Interviewer: The target, the PpiC domain of foldase protein PrsA 2 from Streptococcus pyogenes serotype M3, is: TPTMTAEIMQFEKEEDAKAALEAVKAEGADFAAIAKEKTIAADKKTTYTFDSGETTLPAEVVRAASGLKEGNRSEIITALDPATSKRTYHIIKVTK

The starting minibinder is: SRIQALINAIFKQERKVRDAKRAGSSPEKVQELQQILREFKQMLVDEIAYEARRRGIPGAAAAN

Modelled complex:
């Protein structure tokens, strides 16, 4: 499967994801800058390169990204971790 | 495997629901735990269907 590159924001609270979604919907918004500011991912990582077989990202995120065309942004993607029962919330923009 | 992880998650979540009811947790808390249980069950169904489609008959993928 082809490799893609995406900017991904991660949140533990849905309301934080909703606020970020509103911010990126604004005309002229810089998705990458907002992602860097708002993500809770370790080391503020926002740029991910992967294919459909990726196992280090939630399956829900990988599947959602695989359904996006270059330049397109997702809505809020909810992932549920089987090991911890915790939800995380994500917004994706595929860039390559 | 992801299927085994989901089966384990379902068992653990069923225990959490039972323990919360026994402890007298609020109805809102119990409902939240039950929603997570339903989500794990749906995720398991989806994962089984995904693997069945991907694997199909050995050496070939079949569409229905």
């Amino acid at each position: 499967t082809p490799t893609m590159t995406a900017e991904i924001m991660q949140f533990e609270k849905e309301e934080d994801a909703k606020a970020a979604l509103e911010a990126v919907k604004a005309e002229g918004a810089d998705f990458a800058a907002i992602a860097k500011e708002k993500t809770i991912a370790a080391d503020k990582k926002t740029t991910y390169t992967f294919d459909s077989g990726e196992t280090t990202l939630p399956a829900e995120v990988v599947r959602a990204a695989s359904g996006l065309k270059e330049g397109n942004r997702s809505e809020i993607i909810t992932a549920l971790d089987p090991a911890t029962s915790k939800r995380t919330y994500h917004i994706i923009k595929v860039t390559k | 495997s992801r299927i085994q992880a989901l089966i384990n998650a379902i068992f653990k979540q069923e225990r959490k629901v039972r323990d919360a009811k026994r402890a007298g947790s609020s109805p809102e808390k119990v409902q939240e735990l039950q929603q997570i249980l339903r989500e794990f069950k749906q995720m398991l169904v989806d994962e089984i269907a995904y693997e069945a489609r991907r694997r199909g008959i050995p050496g070939a993928a079949a569409a229905n």

Where do they meet?

Designer: The binder's first two helices cover the target's Leu80-to-Arg87 stretch, which includes a loop, and reach the target helix bearing Arg63. All structures and binding effects here are computed estimates, untested by experiment.

Interviewer: Take binder replacements Gln4Arg in helix 1 and Lys29Glu in helix 2. Neither original holds a steady target contact. Is the complex more or less stable?

Designer: More stable, by prediction, so this becomes the working design. Neither new residue makes steady contact, but binder Arg2 gains a salt bridge to target Glu60. The effect may be indirect, and neither replacement can be credited alone.

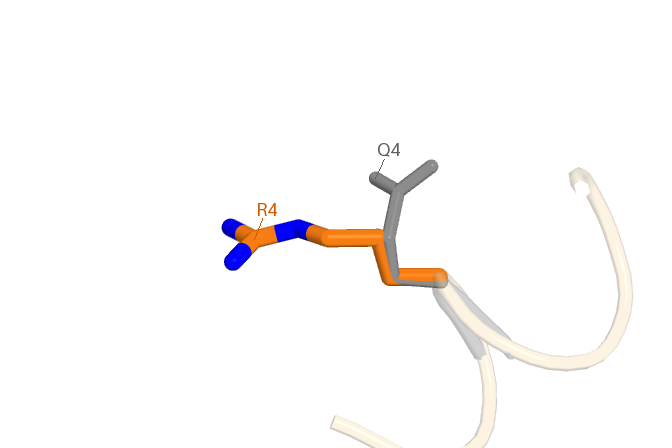
Gln4Arg, with the old binder overlaid on the new pose, old side chain gray and new orange; target residues, blue in these close-ups, are too distant to appear. Dashes in these pictures mark polar contacts in a single prediction; the text counts only contacts that most of the models share.

Interviewer: Lys41Met changes a helix 2 residue with no lasting target contact. Tighter or looser?

Designer: Looser in the model, so Lys41 stays. Methionine makes no steady contact either, leaving the loss unexplained.

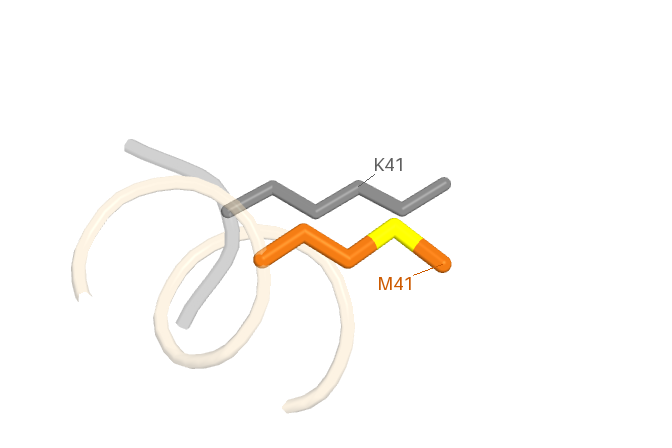
Lys41Met, with no target residue near enough to draw.

Interviewer: With Lys16Leu and Glu39Asp, the lysine grazes target Ser85 and the glutamate pairs with target Arg87. Does the binder attach better?

Designer: Yes, far better by prediction, and both enter the working design. Leu16 has no steady contact, Asp39 keeps the salt bridge, and binder Gln13 gains a hydrogen bond to Ser85. The shorter acid may let the surfaces settle closer, though either replacement could be responsible.

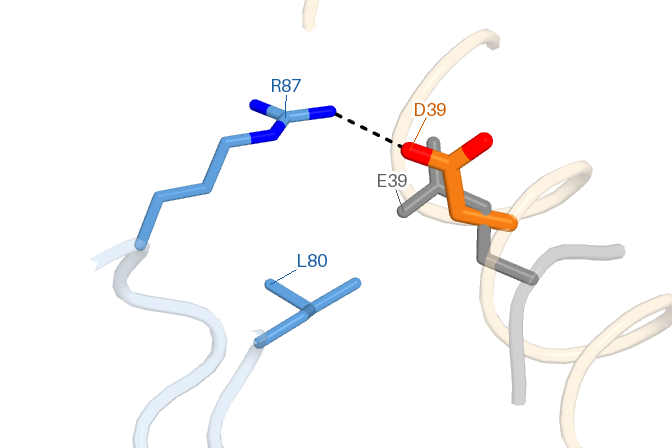
Glu39Asp with target Leu80 and Arg87.

Interviewer: Consider Leu6Tyr and Phe40Tyr. Leu6 rests against target Pro82, and Phe40 against Leu80, Asp81, Pro82 and Ser85. Is this variant preferred?

Designer: No, the working design is predicted to bind far better. The variant has no reliable pose. Added bulk and hydroxyl groups may not fit this largely nonpolar patch.

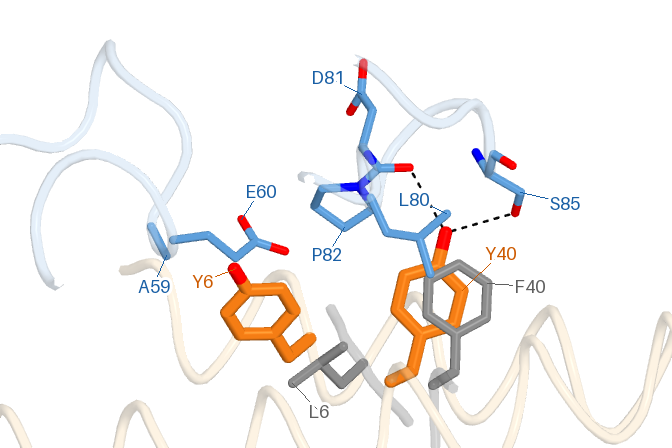
Phe40Tyr and Leu6Tyr with target Ala59, Glu60, Leu80, Asp81, Pro82 and Ser85.

Interviewer: Met43 lies against target Leu80, and Glu47 forms a salt bridge with target Arg63. What do Met43Phe and Glu47Asp do to stability?

Designer: The modeled complex is far less stable, with an uncertain pose. A rigid ring might crowd Leu80, or the shorter acid might fall short of Arg63.

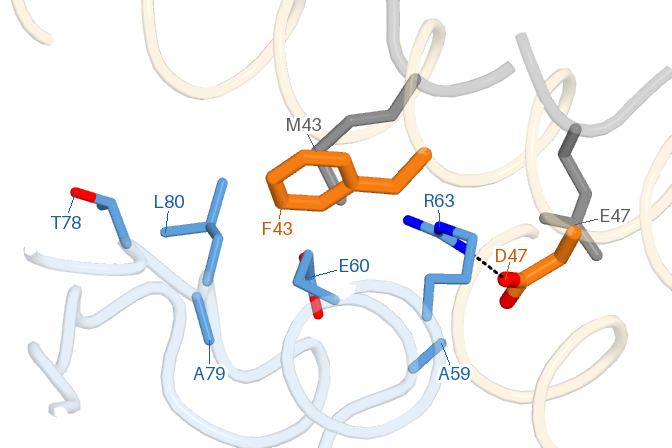
Met43Phe and Glu47Asp with target Ala59, Glu60, Arg63, Thr78, Ala79 and Leu80.

Interviewer: In helix 1, Ala5 brushes target Pro82 and Ala9 sits against it. Do Ala5Thr and Ala9Tyr tighten or loosen binding?

Designer: They are predicted to loosen it greatly, and no dependable pose emerges. Small side chains probably let this helix approach the loop.

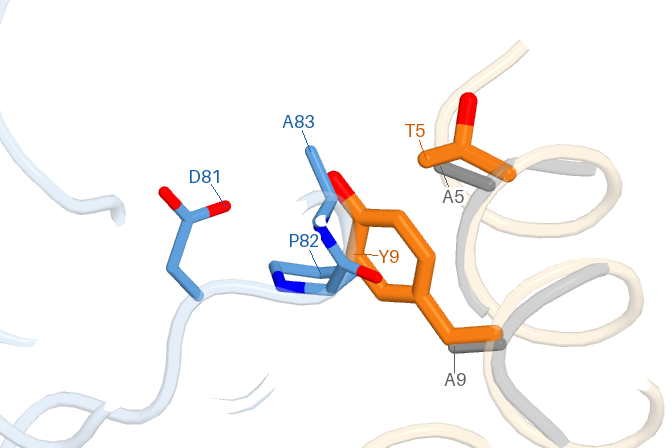
Ala9Tyr and Ala5Thr, overlaid on the earlier design's pose, with target Asp81, Pro82 and Ala83.

Interviewer: Does Ala5Asn alone, at that light Pro82 contact, improve attachment?

Designer: No, predicted attachment is far poorer. Asn5 still only skims Pro82, but binder Arg2 leaves Glu60 and Arg63 for target Thr55 and the backbones of Glu54 and Leu57. Losing the Glu60 salt bridge may outweigh those new contacts.

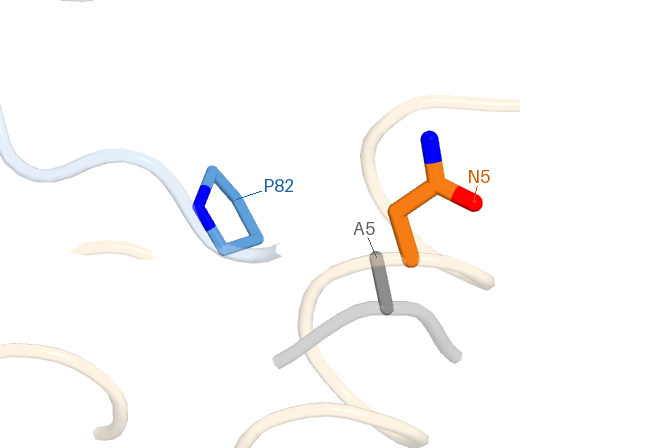
Ala5Asn with target Pro82.

Interviewer: Now Lys12Arg and Phe40Lys. Lys12 hydrogen-bonds to the backbone of target Ala83, and Phe40 covers the Leu80 and Pro82 patch. Which design is preferred?

Designer: The working design, by a large predicted margin. The variant cannot be placed reliably. Burying a charge where the ring sat is plausibly costly, though this pair cannot establish that.

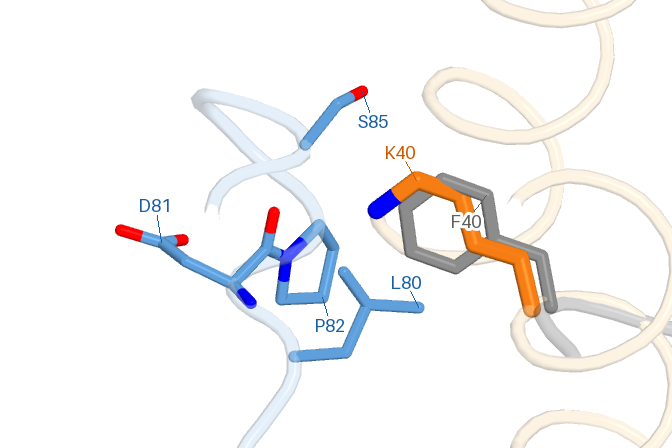
Phe40Lys, overlaid on the earlier design's pose, with target Leu80, Asp81, Pro82 and Ser85.

Interviewer: Ala9Gly and Phe40Tyr both alter residues touching target Pro82. More or less stable?

Designer: Much less stable in the prediction, with no trustworthy pose. Glycine removes a contacting methyl and tends to weaken helices. Tyr40 is again suspect, but is never tested alone.

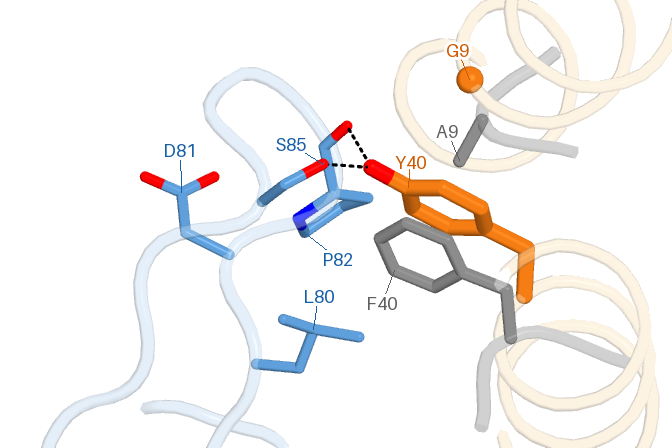
Phe40Tyr and Ala9Gly with target Leu80, Asp81, Pro82 and Ser85.

Interviewer: What about Arg2Val with Glu32Gln? Arg2 touches target Ala59 and pairs with Glu60, despite the like charge of nearby Arg63. Glu32 pairs with target Arg87. Tighter or looser?

Designer: Far looser, as computed, and the pose is unresolved. Both replacements remove a salt-bridging charge, so either could contribute.

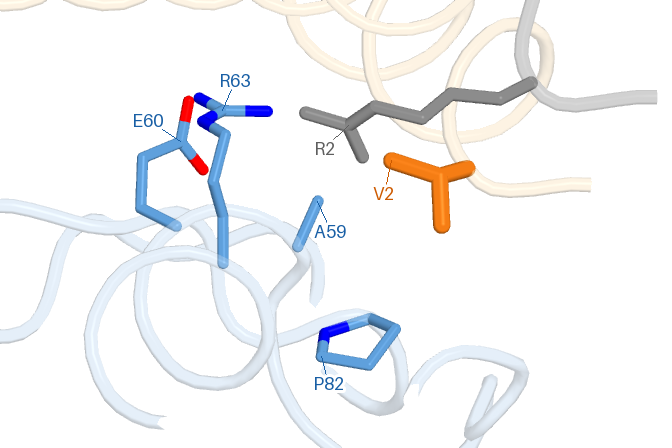
Arg2Val with target Ala59, Glu60, Arg63 and Pro82.

Interviewer: Take Lys12Arg by itself, where lysine bonds to target Ala83's backbone. Does the binder attach better?

Designer: Yes, the prediction improves, and Arg12 joins the working design. It hydrogen-bonds to the Pro82 and Ala83 backbones and to Ser85. Its broad guanidinium group probably spans the loop better than lysine's amine. This also implicates Lys40 in the earlier pair.

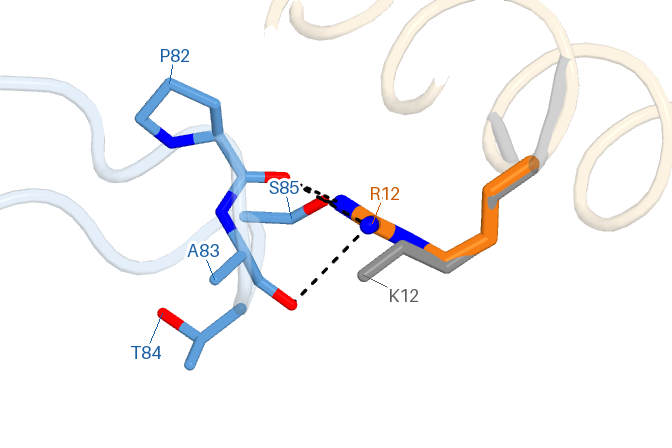
Lys12Arg with target Pro82, Ala83, Thr84 and Ser85.

Interviewer: Ala5 lightly touches target Pro82, and Tyr50 in helix 2 leans on target Arg63. Would Ala5Thr with Tyr50Phe be preferred?

Designer: No, the working design is expected to bind far better. Thr5 presses against Pro82, Phe50 meets target Ser52, Val62, Arg63 and Ser66, and binder Met43 reaches Glu60. Yet Arg2 again trades Glu60 for the Glu54 and Leu57 backbones. The resemblance to Ala5Asn suggests that enlarging position 5 shifts the binder unfavorably, though Phe50 may contribute.

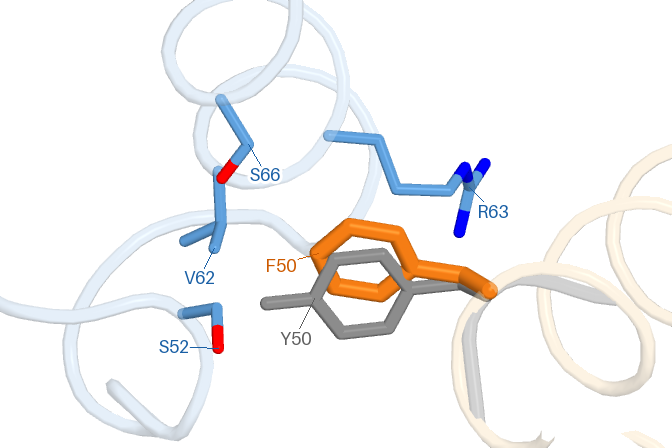
Tyr50Phe, with the old binder overlaid on the new pose, beside target Ser52, Val62, Arg63 and Ser66.

Interviewer: Arg12Lys and Glu47Asn change the residues bonding to the target's loop and to its Arg63, respectively. How stable is the complex?

Designer: Far less stable by prediction, with no settled pose. Lys12 supported a pose earlier, which points toward Asn47, too neutral for the salt bridge and possibly too short to reach.

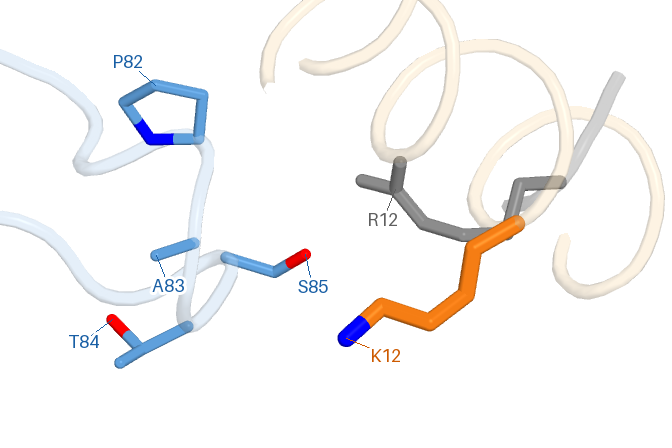
Arg12Lys with target Pro82, Ala83, Thr84 and Ser85.

Interviewer: Gln13 hydrogen-bonds to target Ser85, while Tyr50 rests on Arg63. Is the Gln13Arg, Tyr50Asp variant tighter or looser?

Designer: Much looser in the model, and its placement is uncertain. Arg13 might be repelled by target Lys86, while aspartate gives up the ring that lay against Arg63.

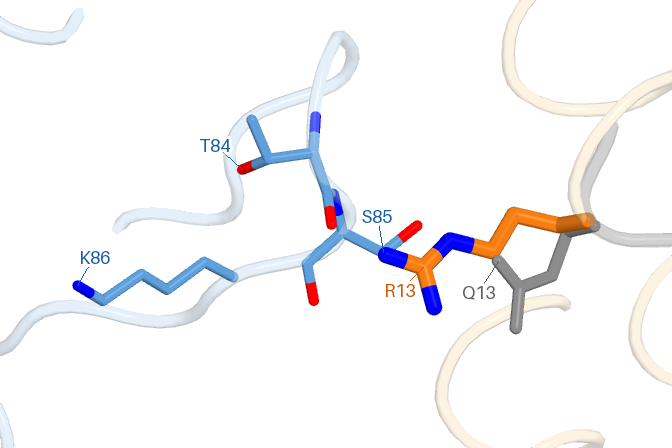
Gln13Arg, overlaid on the earlier design's pose, with target Thr84, Ser85 and Lys86.

Interviewer: Arg12Thr and Tyr50Glu change that loop-binding arginine and the same ring at Arg63. Is attachment better?

Designer: No, it is predicted to be far worse, without a credible pose. Threonine is probably too short to span the loop, and an acid offered to Arg63 does not rescue the variant.

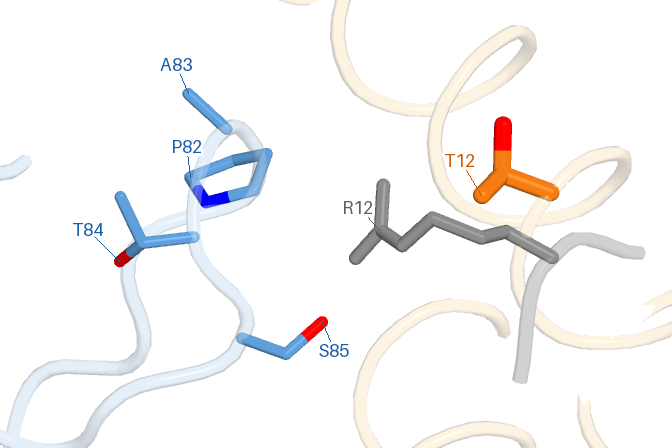
Arg12Thr with target Pro82, Ala83, Thr84 and Ser85.

Interviewer: Asp39 pairs with target Arg87, and Met43 contacts target Leu80. Are Asp39Glu and Met43Ala preferred?

Designer: No, predictions strongly favor the working design. Glu39 keeps the salt bridge, but Ala43 loses Leu80 and merely grazes Arg63. Binder Ala5 settles against Pro82, while Arg12 loses its Ala83 bond. Lost nonpolar contact is a plausible cause, as is the longer acid.

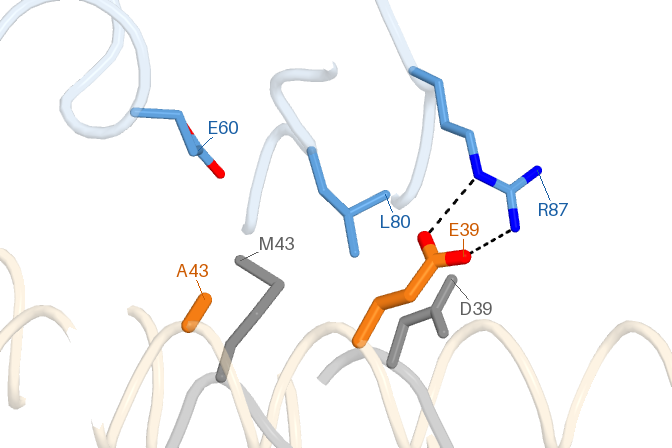
Asp39Glu and Met43Ala with target Glu60, Leu80 and Arg87.

Interviewer: Which design is best overall?

Designer: The one carrying Gln4Arg, Lys12Arg, Lys16Leu, Lys29Glu and Glu39Asp, predicted to bind far better than the start, with a confidently modeled interface: SRIRALINAIFRQERLVRDAKRAGSSPEEVQELQQILRDFKQMLVDEIAYEARRRGIPGAAAAN

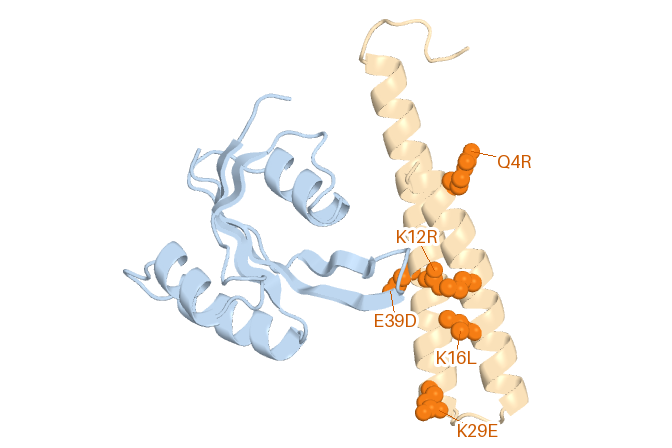
The final complex, target pale blue and binder pale orange, with side chains that differ from the start as orange spheres.

Interviewer: What does this target want from a binder?

Designer: The predictions favor a nonpolar center, with binder Leu6, Ala9 and Phe40 against target Pro82, and Ile36, Phe40 and Met43 against Leu80. Around it, they favor Arg12 and Gln13 hydrogen-bonding to the target's Pro82-to-Ser85 stretch, Arg2 facing Glu60, Asp39 facing Arg87, and Glu47 and Tyr50 at Arg63.

They disfavor enlarging Ala5, resizing Ala9 or Met43, adding polarity at position 40, shortening Glu47, replacing Tyr50 and removing salt-bridging charges. Most of those warnings come from paired replacements, so individual blame remains uncertain.